# Editing a minibinder against an ArsR family transcriptional regulator

The surface that this 70-residue minibinder covered on its target, an ArsR family transcriptional regulator, was crowded with arginines. It ran from a helical patch across strands and loops, with a few nonpolar and neutral polar side chains among the charges.

Target sequence: MADWTFLTNHAHVLLCVSTDPGMRLRDIAVAVGITERAAQRIIAELVTDGYLTRRREGRRNHYQLHPELPLRHPLEDHHHIGELLETLGTDQRVQAPNS

Starting binder: MTAEEAVEEILELINEGADVDTAIDFFWDFIEDLPDGDAIRIGYRLLRRVGKNRRYYRAFRRAIRSILSQ

A model of the two together, with the target as the first chain:
């Protein structure tokens, strides 16, 4: 288990949602390695700041990403979320071990 | 997480300044996989605990009525 990681848990939540837009809160929390409360707070922050749009279908949440929005740190704000998610997400180059 | 723990977590969110929509979204997230009985129990506990805060009270009451009408 790594003592630290390169990305914040905000980025980890975005990766979860990019993979499964209907991912349940408890599954996001497990995947990121945080409590459900911590995951909910991150989701709420992402929604408030416009990086996610939450939609409720029945009792299930569904999330829409906004990949055109910029990263937030001055060192990285010339890039957008879509670049981050493409680099780290389910791109065929990432999924294929010998690609 | 138990029903009692979920109620306390939602109340802590409210005390930290979360708006009504945030508190309601956490409620729905938490009860998503719970039986209706447990979900309603959590809802009524929240109604009692938010008491005179009319915005939160009306929001949780609406959520409970939505569950009951299913």
């Amino acid at each position: 288990m790594a003592d630290w990681t390169f990305l914040t848990n905000h980025a980890h939540v975005l990766l979860c949602v990019s993979t499964d837009p209907g991912m349940r809160l408890r599954d996001i929390a497990v995947a990121v390695g945080i409590t459900e409360r911590a995951a909910q707070r991150i989701i709420a922050e992402l929604v408030t700041d416009g990086y996610l749009t939450r939609r409720r279908e029945g009792r299930r949440n569904h999330y829409q990403l906004h990949p055109e929005l910029p990263l937030r740190h001055p060192l990285e704000d010339h890039h957008h979320i879509g670049e981050l998610l493409e680099t780290l997400g389910t791109d065929q180059r990432v999924q294929a071990p010998n690609s | 997480m138990t029903a009692e723990e979920a109620v306390e977590e939602i109340l802590e969110l409210i005390n930290e300044g979360a708006d009504v929509d945030t508190a309601i979204d956490f409620f729905w997230d938490f009860i998503e996989d719970l039986p209706d009985g447990d979900a309603i129990r959590i809802g009524y506990r929240l109604l009692r605990r938010v008491g005179k805060n009319r915005r939160y009270y009306r929001a949780f009451r609406r959520a409970i009525r939505s569950i009951l009408s299913q």

All structures and binding effects described here were computed, not measured. Each design was made by editing the running best.

## E12→I

Binder E12, in helix 1, rested against target R37. The predicted grip of the E12→I variant tightened, and it became the running best.

I12 still lay against R37, and binder E16 gained a salt bridge to target R41. A compact hydrophobic residue may have suited the arginine's hydrocarbon stem better than glutamate did.

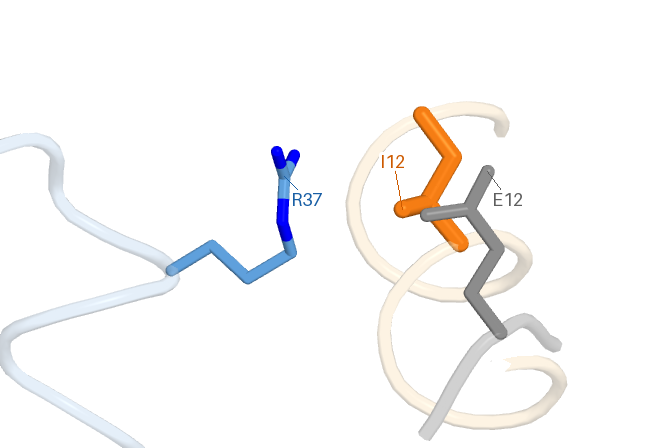
E12→I beside target R37, with the old side chain gray, the new one orange and the target blue. The close-ups each come from a single predicted structure, whose polar contacts are dashed; the discussion ignores those that don't recur across predictions.

## W28→E

Binder W28, in helix 2, lay against target R56 and R59. With W28→E in place, modelled engagement was worse than for the running best, so tryptophan stayed.

E28 touched only R56, and binder T22 lost contact with target A44. A broad ring probably supported these arginines better than an extra negative charge.

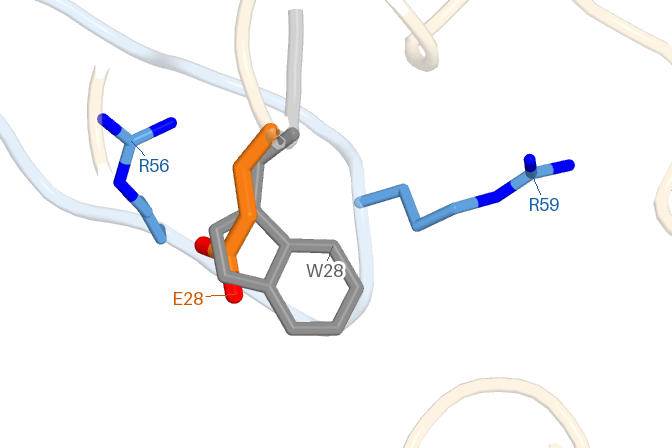
W28→E with target R56 and R59.

## E16→W

In helix 1, binder E16 formed salt bridges with target R37 and R41. With E16→W installed, the design was predicted to be a far inferior binder and was dropped.

No reliable binding arrangement emerged. Lost charge pairing, added bulk or both could have been responsible.

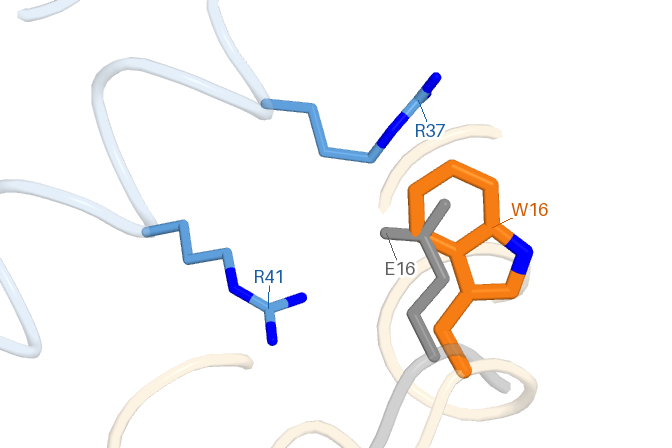
E16→W with target R37 and R41.

## M1→V and F26→I

Binder M1 had no lasting target contact, while F26 in helix 2 nestled among target L25, E36, R37 and Q40. The variant carrying M1→V and F26→I was computed to engage the target far less strongly than the running best, and neither edit was kept.

The binder could not be placed with confidence. F26's contacts made its loss the likelier cause, though this design did not separate the edits.

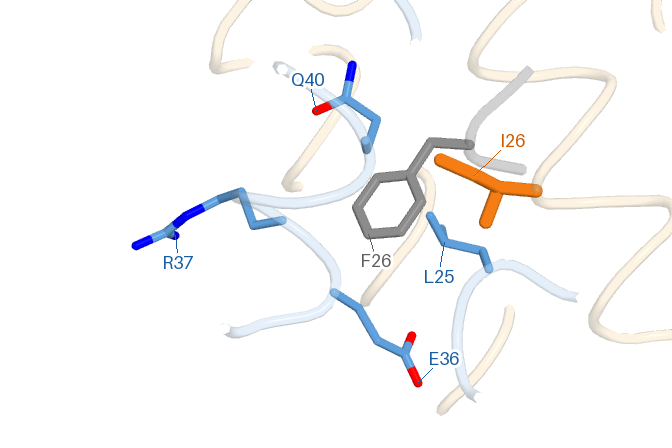
F26→I with target L25, E36, R37 and Q40.

## E9→W

Binder E9, in helix 1, paired with the charge of target R37. Compared with the running best, E9→W produced much looser predicted binding and was discarded.

The variant's position on the target was uncertain. Tryptophan can stack on arginine, but apparently could not replace this salt bridge.

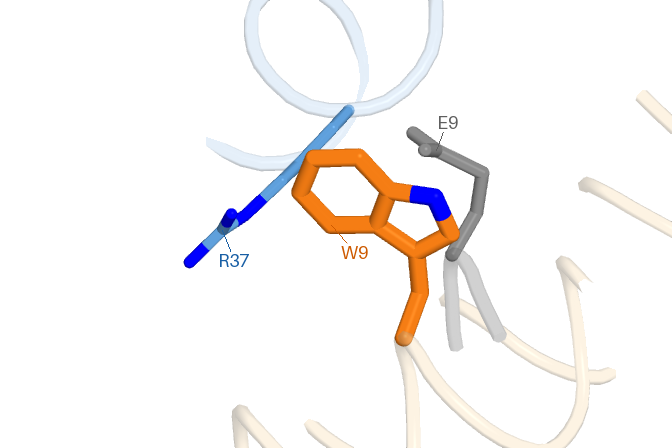
E9→W with target R37.

## S66→E

Binder S66, in helix 4, made no consistent contact with the target. S66→E strengthened the modelled interaction and joined E12→I in the running best.

E66 formed a salt bridge with target R56. Glutamate presumably supplied both the reach and the charge that serine lacked.

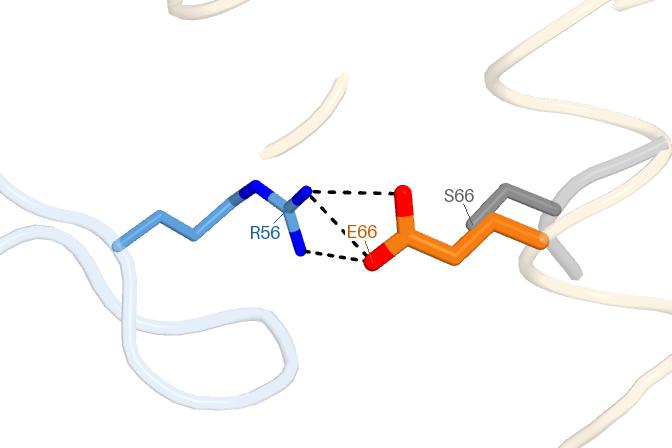
S66→E with target R56.

## I12→W and W28→E

Binder I12 leaned on target R37, and binder W28 on target R56 and R59. With I12→W and W28→E together, the predicted grip loosened greatly, and both were rejected.

There was no dependable complex to inspect. W28→E alone had done less harm in an earlier background, suggesting that bulk at position 12 added to the damage.

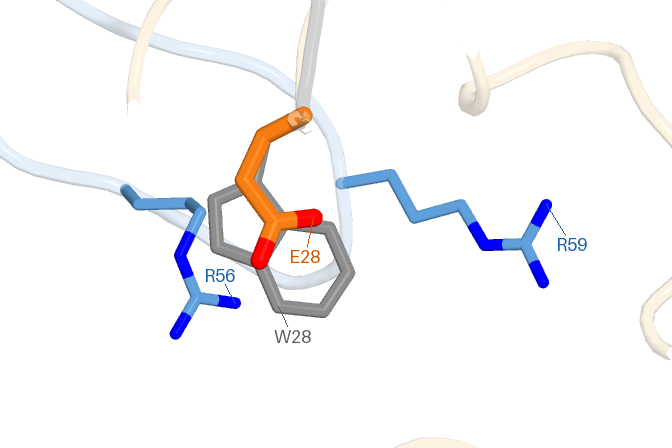
W28→E with target R56 and R59, the variant overlaid on the earlier design's pose.

## I31→T

Binder I31, in helix 2, contacted target R59 through packing and a backbone hydrogen bond. With I31→T in place, predicted engagement was far worse than for the running best, so isoleucine remained.

T31 kept the hydrogen bond but lost the packing. Binder F26 also lost target L25 and E36, although binder F30 and D33 gained packing against target E36 and R24, respectively. The cost may have come from the disturbance around F26.

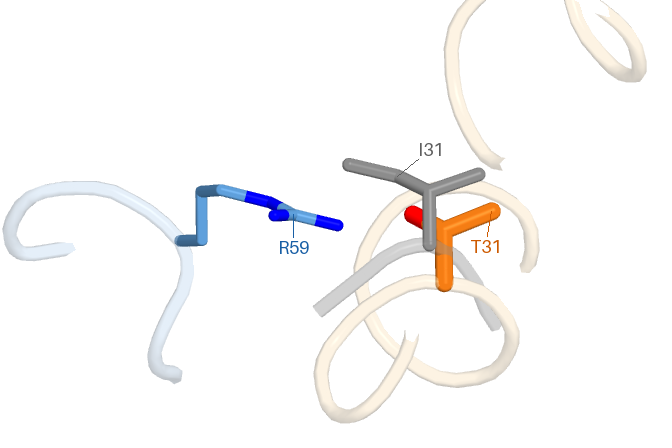
I31→T with target R59.

## T22→G

Binder T22, in helix 2, sat against target A44. With T22→G installed, the design was predicted to be a roughly equivalent binder, and the edit was not adopted.

G22 only grazed target Q40 and R54. Binder D29 lost hydrogen bonds to target Q40 and N61, and binder F26 lost target R37. New backbone hydrogen bonds, from binder D25 to target N61 and binder D29 to target R24, perhaps compensated.

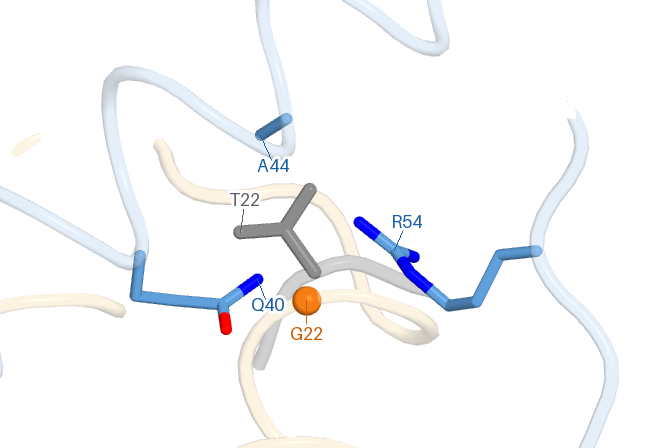
T22→G with target Q40, A44 and R54.

## F26→I

This design changed only binder F26, the ring lodged among target L25, E36, R37 and Q40. The F26→I variant was predicted to engage the target far less strongly than the running best and was set aside.

Again no trustworthy placement emerged, so M1→V was not needed for the earlier loss. Shorter, branched isoleucine probably could not fill the ring's space.

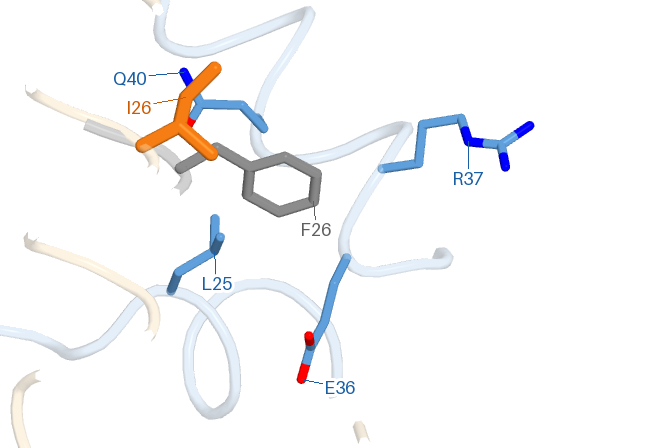
F26→I amid target L25, E36, R37 and Q40.

## D29→N

Binder D29, in helix 2, touched target L25 and hydrogen-bonded to target Q40 and N61. Against the running best, D29→N produced tighter computed binding and was carried forward.

N29 kept the same partners, so the contacts did not explain the gain. Possibly a neutral amide, able to both donate and accept hydrogen bonds, was easier to bury beside leucine.

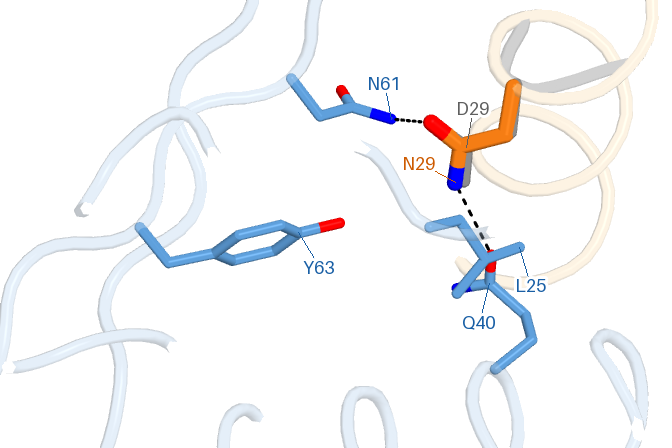
D29→N with target L25, Q40, N61 and Y63.

## D21→E

Binder D21, in helix 2, just brushed target R54. D21→E left the predicted interaction essentially alone and was not kept.

E21 was equally peripheral, its extra length apparently buying no firmer contact.

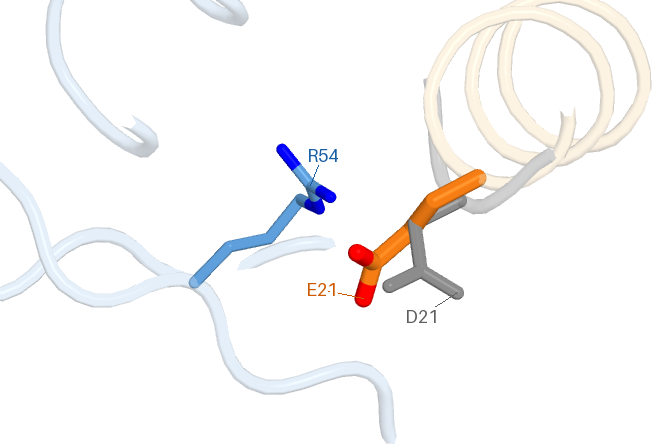
D21→E with target R54.

## E16→R

In the running best, binder E16 made a salt bridge with target R41. The modelled grip of the E16→R variant loosened sharply, so glutamate stayed.

R16 found no stable partner, binder I12 lost target R37, and binder F26 lost target E36 and R37. Charge repulsion was the likely cause. Together with E16→W, this suggested that the position needed its acid.

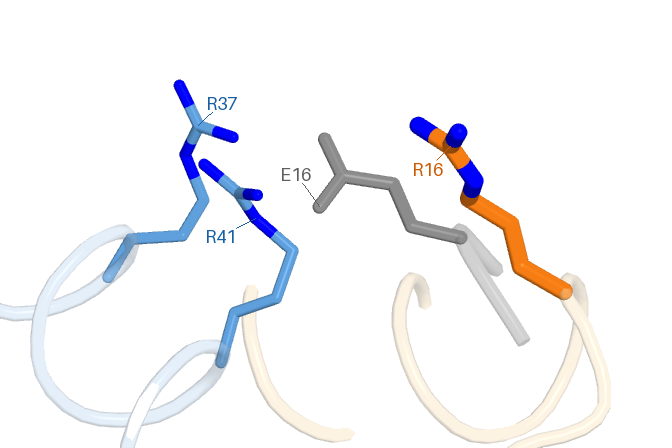
E16→R with target R37 and R41.

## L34→F

Binder L34, in the loop after helix 2, made a backbone hydrogen bond to target R59. With L34→F in place, predicted engagement was about as good as for the running best, which stood unchanged.

F34 preserved that bond, which presumably depended little on the side chain.

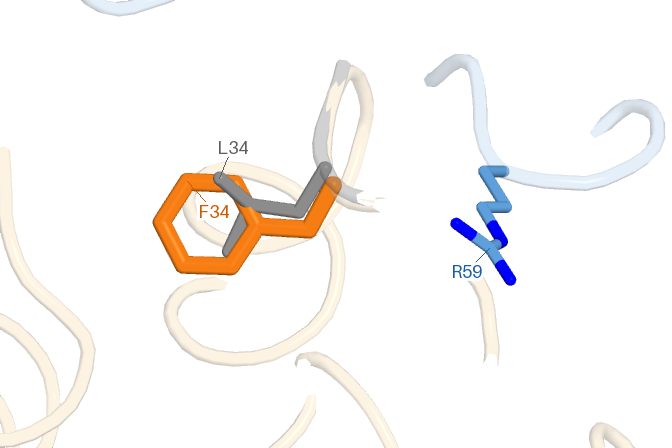
L34→F with target R59.

## I31→T in the N29 background

Binder I31 still had its packing and backbone hydrogen bond with target R59, but the running best now included D29→N. With I31→T installed, the design was computed to be about equivalent, and isoleucine was retained.

T31 again kept only the hydrogen bond. This time binder F26 held its contacts, and binder N29 gained a hydrogen bond to target Y63. N29 may have steadied helix 2 enough to tolerate a previously costly edit.

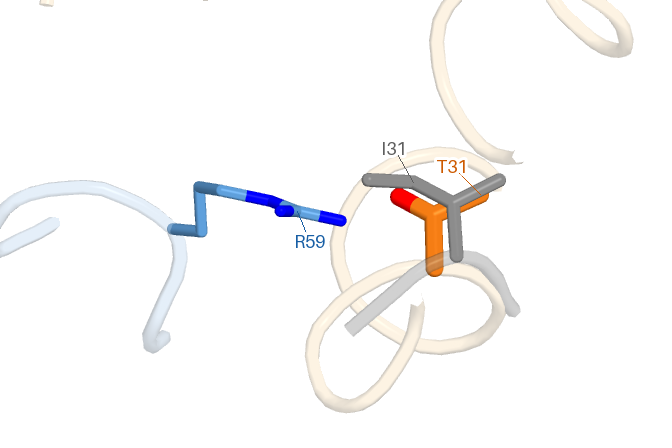
I31→T beside target R59.

## N29→F

Binder N29 lay against target L25 while hydrogen-bonding to target Q40 and N61. The N29→F variant was predicted to engage the target much less strongly than the running best and was dropped.

No convincing bound structure resulted. Phenylalanine cannot make those side-chain hydrogen bonds and was probably too large for a site that accommodated aspartate and asparagine.

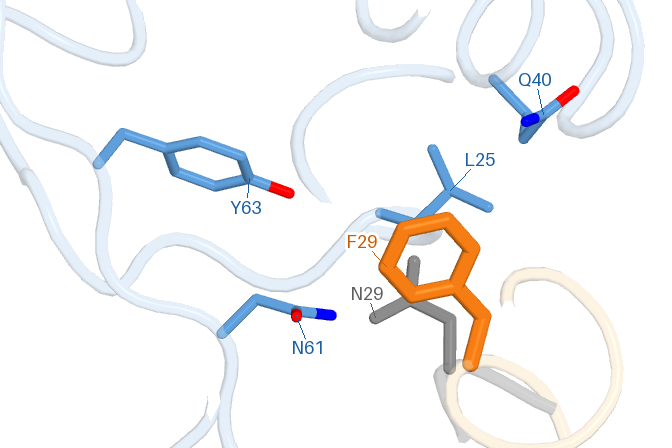
N29→F with target L25, Q40, N61 and Y63.

## L13→Y and F30→Y

Binder L13, in helix 1, rested on target R37 and R41, while binder F30, in helix 2, skimmed target E36. Compared with the running best, L13→Y plus F30→Y produced looser predicted binding, and neither was retained.

Y13 added target Q40 to leucine's partners, and Y30 lightly touched target R26 and E36. These contacts did not explain the decline, and neither edit could be singled out.

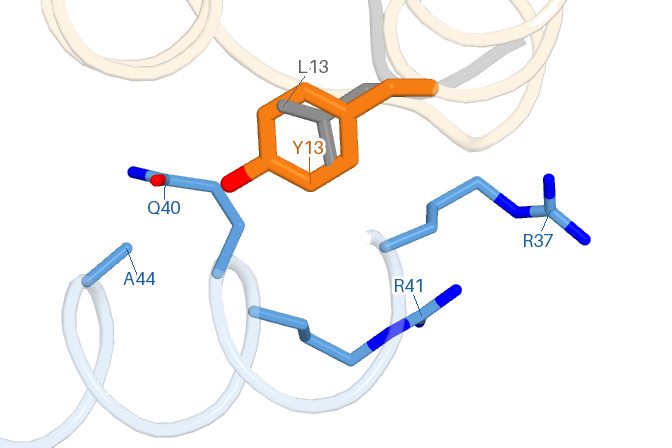
L13→Y with target R37, Q40, R41 and A44.

## F30→L and E32→D

Binder F30 made only glancing contact with target E36. Binder E32, also in helix 2, lay against target R24, R59 and R60, with salt bridges to R24 and R60. Together, F30→L and E32→D strengthened the predicted interaction, and both were kept.

L30 remained marginal, while D32 retained the salt bridges but stopped packing against R24. A shorter acid might have paired with less loss of flexibility, but the contacts offered no clear explanation, and either edit could have contributed.

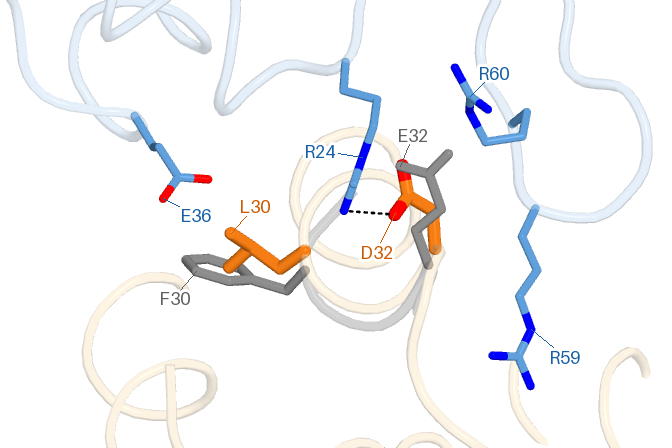
E32→D and F30→L with target R24, E36, R59 and R60.

## E12→I, D29→N, F30→L, E32→D and S66→E together

The best design overall carried these five edits. It had a confidently modelled interface and was predicted to bind far better than the starting binder.

Final sequence: MTAEEAVEEILILINEGADVDTAIDFFWNLIDDLPDGDAIRIGYRLLRRVGKNRRYYRAFRRAIREILSQ

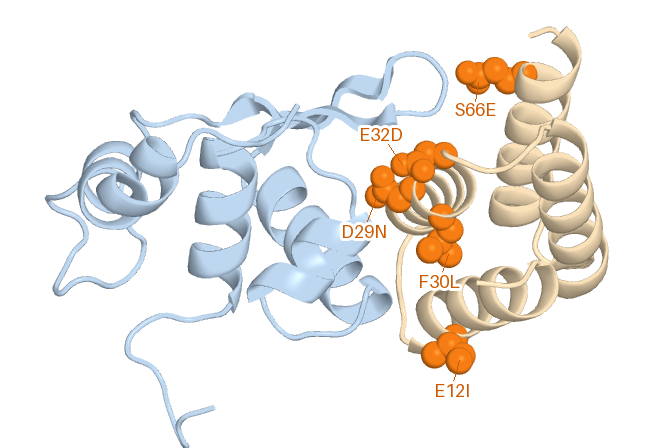
The final complex, with the target pale blue, the binder pale orange and side chains that differ from the start as orange spheres.

## What the predictions favored for this target

The predictions favored acids facing the target's arginines. Binder E9 and E16 served the target's R37 and R41 patch, and binder D32 and D33 served target R24, R26 and R60. Binder D25, D36 and E66 paired with target R54, R59 and R56, respectively, though D25, D33 and D36 were never varied.

Shape mattered alongside charge. The preferred binder had aliphatic residues at 12 and 13, aromatic rings at 26 and 28, and a small neutral amide at 29 for target Q40, N61 and Y63. Binder positions 21, 22 and 34 tolerated the edits tried, while isoleucine was the safer choice at 31.

The predictions argued against replacing the acids at 9 and 16, giving up the rings at 26 and 28, or putting a bulky aromatic at 29 and possibly at 12.